The binder covers a face of bacterial oxalate decarboxylase made mostly of β-strands. Aliphatic and aromatic side chains line this surface, the backbone of one strand is open to pairing, and an arginine sits in a neighbouring loop.

Target sequence: MATTVAAALVTMPPGAVREMHWHPNADEWQYYISGQARMTVFDTGPNARTTDFSAGDIGYVPRNLGHYVENVGDTDVQFVGVFRAPRYEEVSLSNWLAHTPPRLVAQHLNIDEKLIAQWPDTSPGVMPKT

Starting binder, an 88-residue minibinder: SELLEMLKKNFKGKKLADDLVVAVDDDDIYIIAIEGNKVYIGIIEKNEEDKEVILKEVDEESAEEEGDLDEEQKERTKIAIKYVKENQ

Computed backbone of the complex, before any changes:
């Protein structure tokens, strides 16, 4: 069955990051349910905006803008993202890099290609504390 | 109005836009959207494996027939549908 709205629940343990990504098909409305979150949204030019969120707060990410969310508290962050689109879609940093020839990744980042050979082939979406 | 008071009484919820509401209780997240004259609803159960939902167009009959919902979820869905229809 087709619809025009999709939603997803994100859960992030302390110290975790929802990796850099964007949504090519819709704006994202966010409702924060628990925890202490910090989101940065990148706009054109040198502009980035960083805002803190806690339970009950509303976040908003315009379509195509890159963003990431950090859990800055000591309990889980939960938020739901809502998209006016027939399905959830994203383009993520880790997935983009994993599907790019390692030589080209190395060239873009100015690093030794051997370092990239160790990188995982999968994108977990929420990156744990290191 | 009466539905909004009931929702406030029983849910932690917020109107994100004129046509988009999210409501949360201890176990579930309800997402209610209006697109044109149609109502769409999705339910995400906290702490379950299914973390994504595509909202479905609903009326009272289709909500009653949804086999994945328990009786409380069905009742809350019907309340939301009535609210949206009464405020169109």
């Amino acid at each position: 069955m087709a619809t025009t709205v999709a939603a997803a629940l994100v859960t992030m343990p302390p110290g975790a990051v929802r990796e850099m990504h964007w949504h090519p098909n819709a704006d994202e409305w966010q409702y924060y349910i628990s925890g202490q979150a910090r989101m940065t949204v990148f706009d054109t030019g040198p502009n980035a905006r960083t805002t803190d969120f806690s339970a009950g707060d509303i976040g908003y990410v315009p379509r195509n803008l890159g963003h990431y969310v950090e859990n800055v508290g000591d309990t889980d962050v939960q938020f739901v993202g809502v998209f006016r689109a027939p399905r959830y879609e994203e383009v993520s940093l880790s997935n983009w890099l994993a599907h790019t020839p390692p030589r080209l990744v190395a060239q873009h980042l100015n690093i030794d290609e051997k370092l990239i050979a160790q990188w995982p082939d999968t994108s977990p979406g929420v990156m744990p504390k290191t | 109005s009466e539905l909004l008071e009931m929702l406030k009484k029983n849910f932690k919820g917020k109107k994100l836009a004129d046509d988009l509401v999210v409501a949360v209780d201890d176990d579930d997240i309800y997402i209610i959207a209006i697109e044109g004259n149609k109502v769409y609803i999705g339910i995400i159960e906290k702490n379950e494996e299914d973390k994504e939902v595509i909202l479905k167009e609903v009326d009272e009959e289709s909500a009653e027939e949804e086999g994945d919902l328990d009786e409380e979820q069905k009742e809350r869905t019907k309340i939301a549908i009535k609210y949206v229809k009464e405020n169109q």

Nothing here is measured: every structure is a prediction, and every verdict on binding is inferred from those structures.

At the start, binder Leu16, Leu20, Val22, Val24, Ile29 and Ile31 cover a hydrophobic patch that includes target Trp29, Tyr31, Val80 and Val82. Binder Lys51, Val53 and Leu55 pair their backbone with target Leu9, Ala7 and Val5, while binder Asp19 and Glu35 form salt bridges with target Arg84. Each round mutates the baseline, the best binder so far, and is compared with it.

Round 1, Y40F/L55W/K56R, ranks far lower. Binder Tyr40 rests on target Thr3, Leu55 on target Val5 and Ala6, and Lys56 has no steady partner. The mutant cannot be placed with confidence, so crowding by the large tryptophan is only a guess.

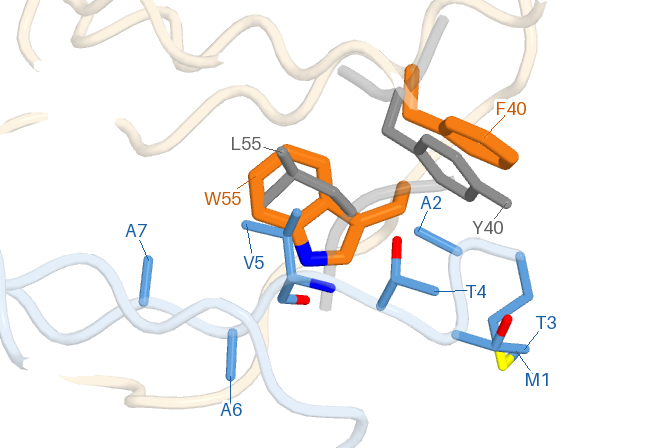
L55W and Y40F near target Thr3, Val5 and Ala6, with old side chains gray, new ones orange and target residues blue. In every panel, a dashed line is a polar contact in that particular model; the text goes by what most predictions agree on, which may be fewer bonds.

In round 2, V24I/I44V/E52N is predicted to be very harmful. Binder Ile24 keeps the old contacts, but the shorter Val44 only grazes target Ala7, where isoleucine covered Ala7 through Leu9. Binder Asn52 leaves target Ala8 for Arg87 and Tyr88. Lys51 and Val53 find new backbone partners two target residues along, suggesting that the binder's strand has slipped.

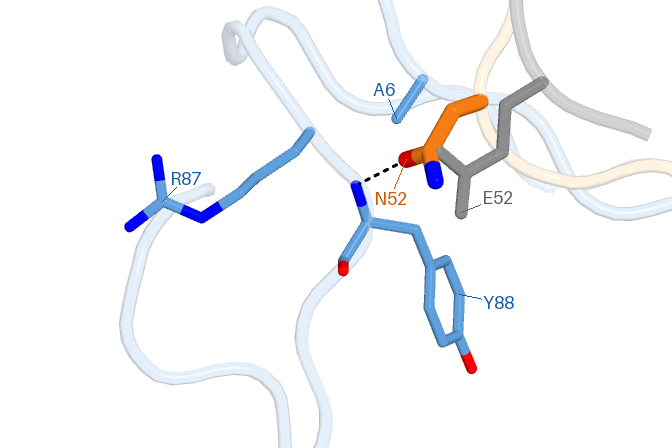
E52N near target Arg87 and Tyr88, with the old binder laid onto the new pose.

Round 3, K14A/K46R/L55K, is predicted to be harmless, ranking about level. Binder Ala14 still touches target Tyr31 and Ile58 but loses the hydrogen bond to Gly56, while binder Arg46 gains one to target Gln78. The pose shifts, and binder Lys55 abandons target Val5 for Tyr88. Gains and losses may cancel, and the baseline stays.

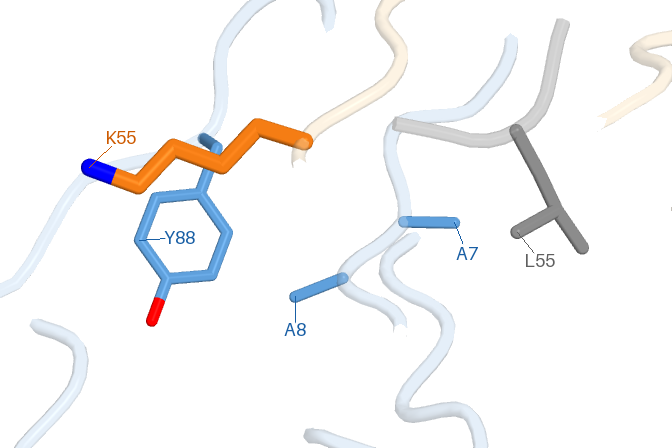
L55K near target Ala8 and Tyr88, with the old binder laid onto the new pose.

K8N/E49K/L69Y, in round 4, ranks higher and becomes the baseline. Binder Glu49 had no steady contact, whereas Lys49 lies against target Thr11 and hydrogen-bonds to it through the backbone. Binder Lys46 gains a bond to target Gln78, although two backbone bonds to target Arg84 lapse. Positions 8 and 69 of the binder stay off the interface. Extended backbone pairing is a plausible cause, but no mutation is tested alone.

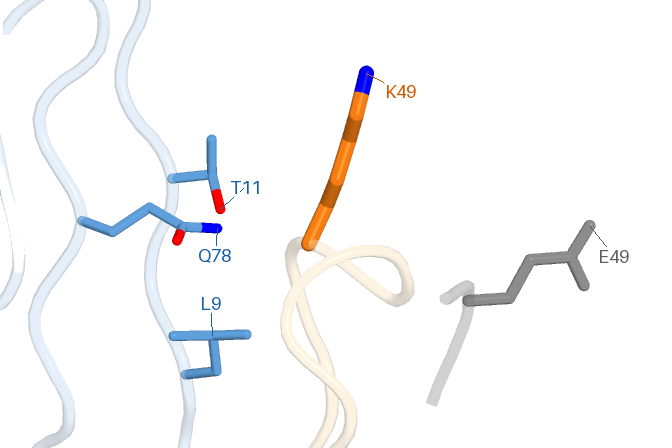
E49K near target Leu9, Thr11 and Gln78, with the old binder laid onto the new pose.

Round 5, G13I/D50N/R76K, is superior by the score and is also carried forward. Binder Asn50 bonds to the backbone of target Thr11 just as aspartate did, and the other two positions make no steady contact. Binder Asp19 and Ile34 recover their bonds to target Arg84, and binder Ala33 returns to target Val5, so the benefit may be indirect.

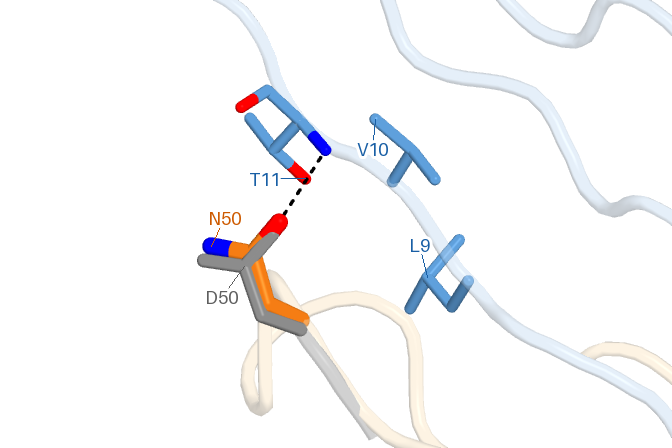
D50N beside target Val10 and Thr11.

For round 6, E35N/Y40F/K46G ranks far lower. Binder Asn35 trades the salt bridge with target Arg84 for contacts with Thr3 and Thr4, and Gly46 loses the bond to target Gln78. In the shifted pose, binder Phe40 moves from target Thr3 to Thr4 and Val5. Releasing two polar anchors together probably unsettles the fit.

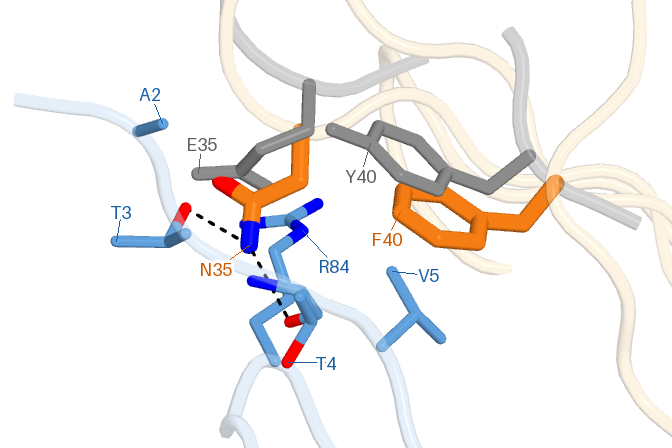
E35N and Y40F near target Thr3, Thr4, Val5 and Arg84.

Round 7, K15F/L16D/K46L, is far inferior by the score. Binder Leu16 lay on target Trp29, Tyr31 and Ile58, and Asp16 holds none of them, as expected of a charge on a greasy surface. Binder Phe15 reaches target Trp29, apparently without compensating, and Leu46 loses the bond to target Gln78.

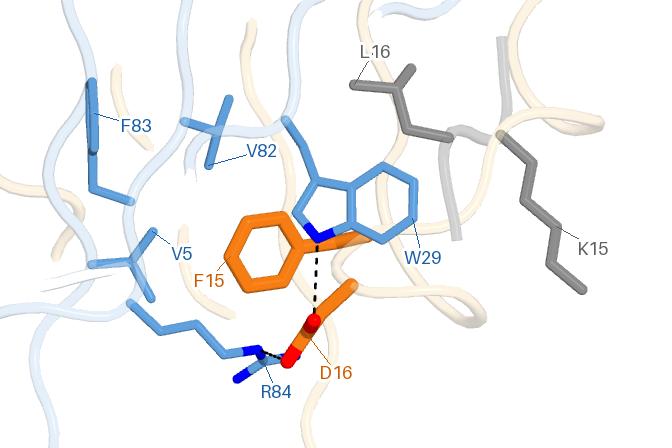
L16D and K15F near target Trp29 and Val82, with the old binder laid onto the new pose.

I31F/A33D/K49W is predicted to be very harmful in round 8, and no reliable pose emerges. In the baseline, binder Ile31 touches target Ala7 and Val82, Ala33 touches target Val5, and Lys49 pairs with target Thr11. Extra bulk or a buried charge could be responsible, but the causes cannot be separated.

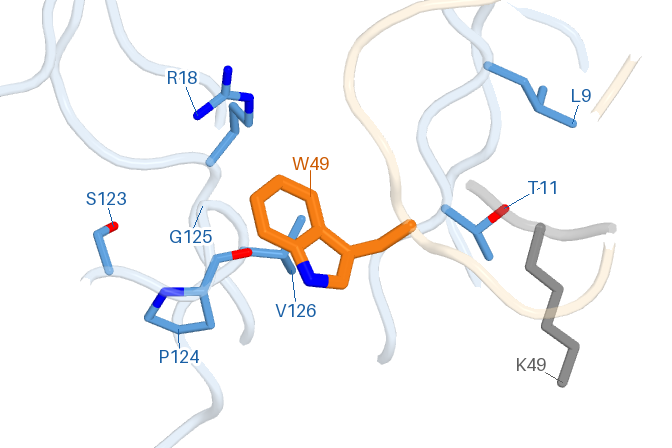
K49W near target Leu9, Thr11 and Val126, with the variant laid onto the earlier design's pose.

Round 9, K15R/N50D/I79L, ranks about the same and is not kept. Binder position 15 still just brushes target Ile58, position 79 has no steady partner, and Asp50 retains the bond to target Thr11. Either aspartate or asparagine seems to serve, which argues against D50N alone explaining round 5.

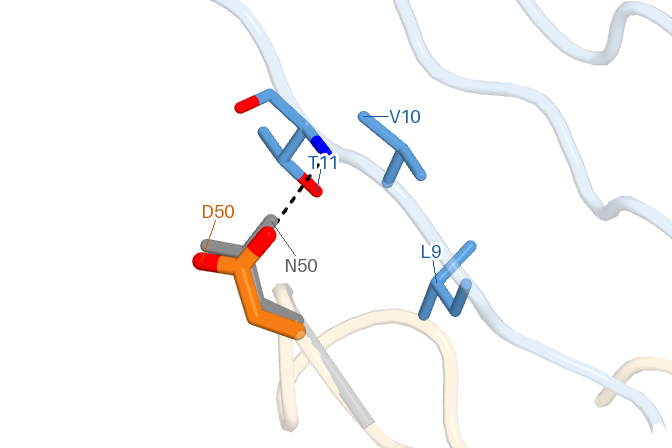
N50D beside target Val10 and Thr11.

In round 10, V22M/E52Y/L55M ranks much lower. Binder Met22 keeps target Tyr31 and Val80, Tyr52 adds target Ala8 to its Tyr88 contact, and Met55 exchanges target Ala6 for a bond to Thr4. These local changes explain little. The cost may lie elsewhere, since binder Glu35 loses its salt bridge and Asp19 its backbone bond to target Arg84.

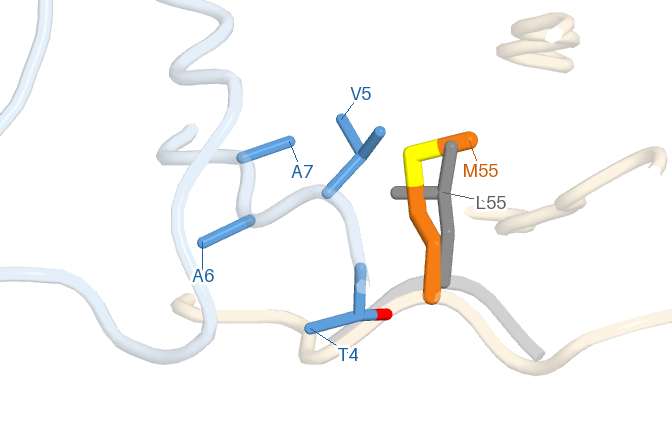
L55M beside target Thr4, Val5 and Ala6.

Round 11, K15I/E35Y/L55K, is inferior by the score. Binder Ile15 remains marginal, and Tyr35 lies against target Thr3, Thr4 and Arg84 but cannot form the salt bridge. Binder Lys55 again leaves target Val5 for Tyr88 as the pose shifts, and the binder's backbone bonds from Lys46 and Lys49 disappear.

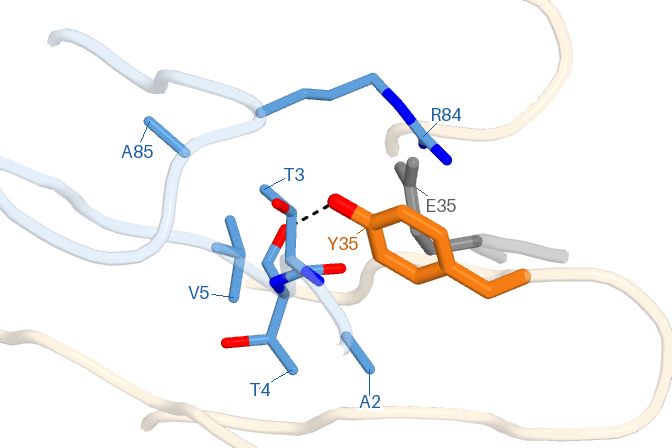
E35Y near target Thr3, Thr4 and Arg84.

D19Q/L20F/I54M, in round 12, is predicted to be harmful. Binder Phe20 adds target Val5 and Arg84 to the leucine's contacts, and Met54 settles onto target Ala6, Pro86 and Arg87, where isoleucine made only glancing contact. Binder Gln19, however, loses the backbone bond to target Arg84 and carries no complementary charge. The extra packing seems not to offset this.

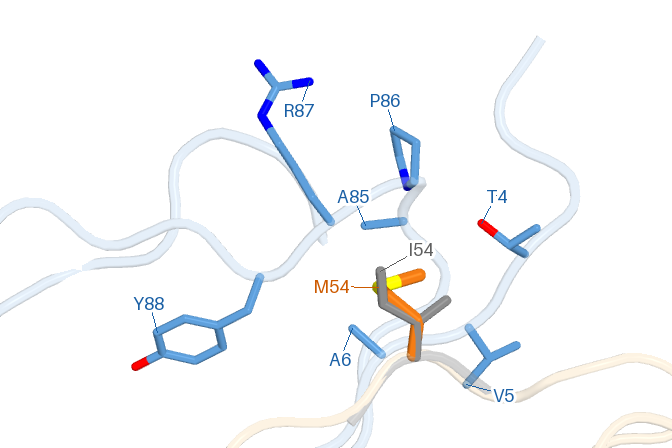
I54M near target Ala6, Pro86 and Arg87.

Round 13, K15E/E45D/L55K, ranks lower. Binder positions 15 and 45 remain peripheral. Lys55 once more moves to target Tyr88, and binder Glu52 replaces Lys49 as the backbone partner of target Thr11. All three L55K variants shift the pose, suggesting that leucine helps set the strand's register, although the shift is tolerated in round 3.

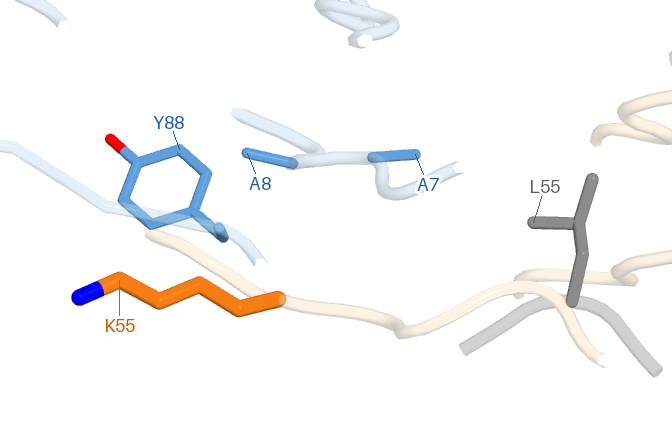
L55K near target Ala7, Ala8 and Tyr88, with the old binder laid onto the new pose.

With L20K/V22I/K51M, round 14 is far inferior by the score. Binder Lys20 gives up target Trp29 and Val82 and brings a positive charge close to Arg84, which probably repels it. Binder Ile22 loses target Val80, and Met51 no longer pairs with target Leu9.

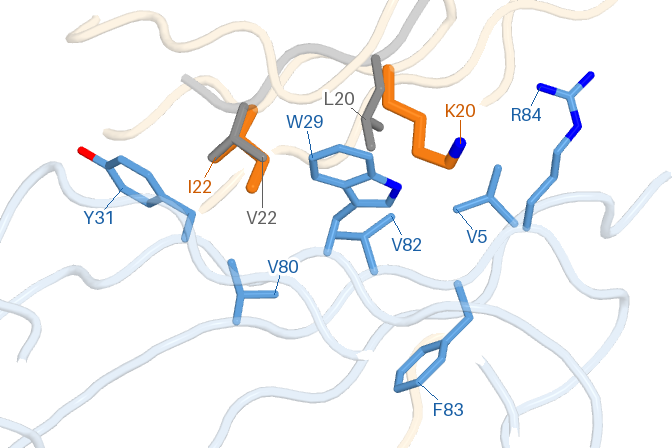
L20K and V22I near target Trp29, Tyr31, Val80, Val82 and Arg84.

Round 15, L20T/I44R/E52R, ranks far lower and yields no trustworthy pose. In the baseline, binder Leu20 covers target Trp29 and Val82, Ile44 touches target Leu9, and Glu52 lies on target Tyr88. Polar replacements for two hydrophobic residues are a likely but unconfirmed cause.

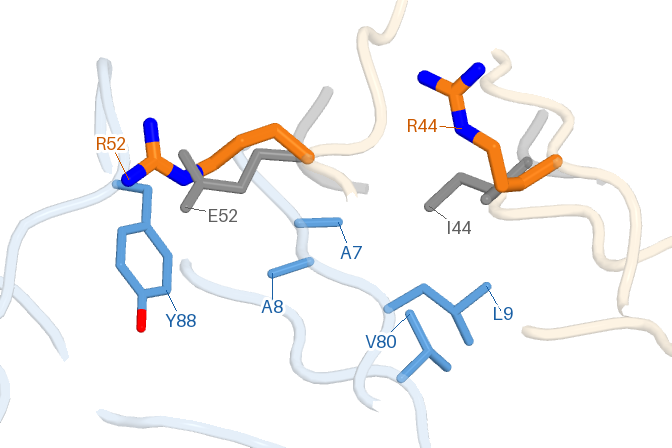
E52R and I44R near target Ala8, Leu9 and Tyr88.

In round 16, L20F/I31L/N50Q is predicted to be harmful. Binder Phe20 keeps target Val82, but both it and Leu16 lose target Trp29. Binder Leu31 swaps target Val82 for Val80, while Gln50 keeps the bond to target Thr11 and adds Val10. Side-chain shape appears to matter here as well as hydrophobicity.

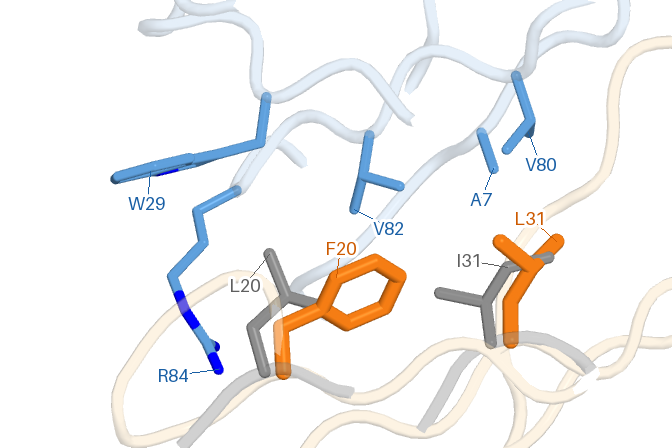
I31L and L20F near target Ala7, Trp29, Val80 and Val82.

L16A/L20R/V53F ranks far lower in round 17. Binder Ala16 loses all of the leucine's contacts, and Arg20 lies on target Trp29 and Tyr31 with its charge near Arg84. Binder Phe53 keeps its pairing with target Ala7 and now leans on it too. The result fits rounds 7 and 14, with thinner hydrophobic cover and probable repulsion.

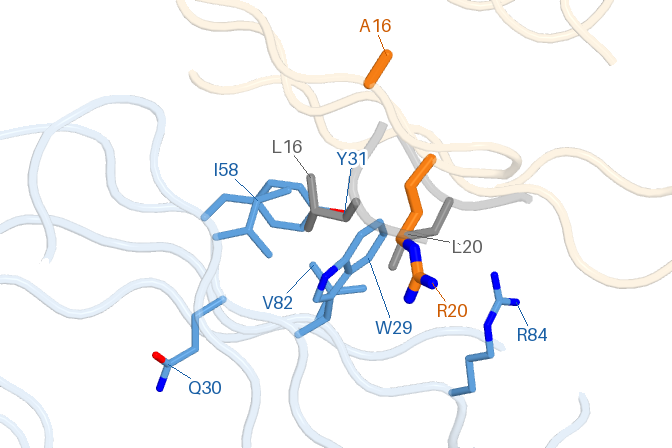
L20R and L16A near target Trp29, Tyr31, Ile58 and Arg84.

Round 18, A17R/V22I/A33L, is inferior by the score. Binder Arg17 still touches target Trp29 but places a like charge near Arg84, which loses its bonds to binder Asp19 and Ile34. Binder Ile22 again drops target Val80, while Leu33 keeps target Val5. Repulsion may again contribute.

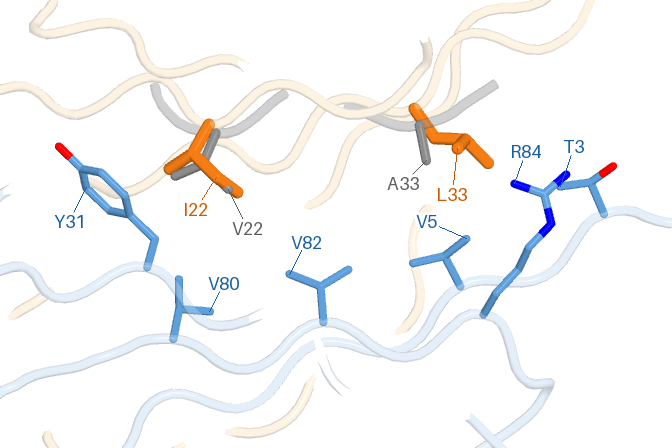
V22I and A33L near target Val5, Tyr31 and Val80.

Round 19, K15S/D18Y/K46F, is predicted to be very harmful. Binder Ser15 stays marginal, and Phe46 keeps the bond to target Gln78 while adding Ile33. Binder Tyr18 loses the aspartate's backbone bond to target Arg84, and binder Ile34 loses its own. Weaker anchoring of that arginine is a plausible reason.

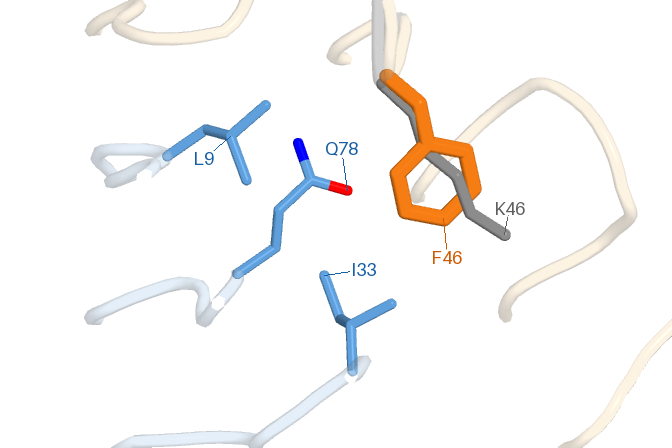
K46F near target Leu9, Ile33 and Gln78.

The best design is the baseline from round 5, carrying K8N/G13I/E49K/D50N/L69Y/R76K. It ranks far higher than the start, and its interface is predicted with confidence.

Final binder: SELLEMLNKNFKIKKLADDLVVAVDDDDIYIIAIEGNKVYIGIIEKNEKNKEVILKEVDEESAEEEGDYDEEQKEKTKIAIKYVKENQ

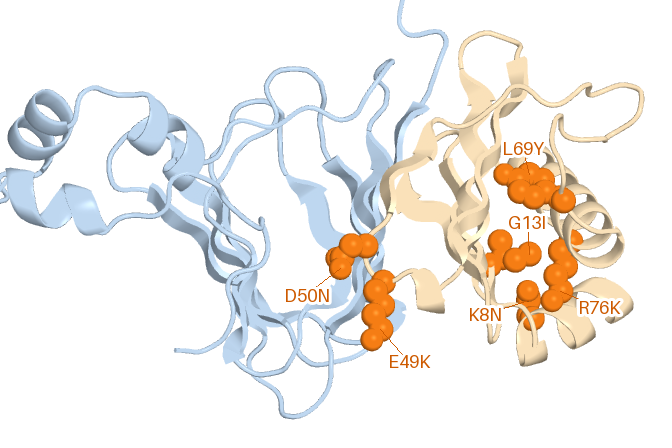
The whole final complex, with the target pale blue, the binder pale orange and side chains that differ from the start as orange spheres.

Because mutations come in threes, each preference is an inference. The predictions favor aliphatic cover over target Trp29, Tyr31, Ile58, Val80 and Val82, supplied by binder Leu16, Leu20, Val22 and Ile31, with Ile29 and Ile44 on target Leu9. They favor backbone pairing from target Val5 to Thr11 through binder positions 55, 53, 51 and 49, with leucine at 55 and asparagine or aspartate at 50. Around target Arg84, they favor keeping binder Asp18, Asp19 and Glu35, along with the backbone bond from Ile34. They disfavor positive charge at binder positions 17 and 20, small or charged residues at 16, and changes that reshape the hydrophobic patch or shift the strand pairing, even when these add contacts.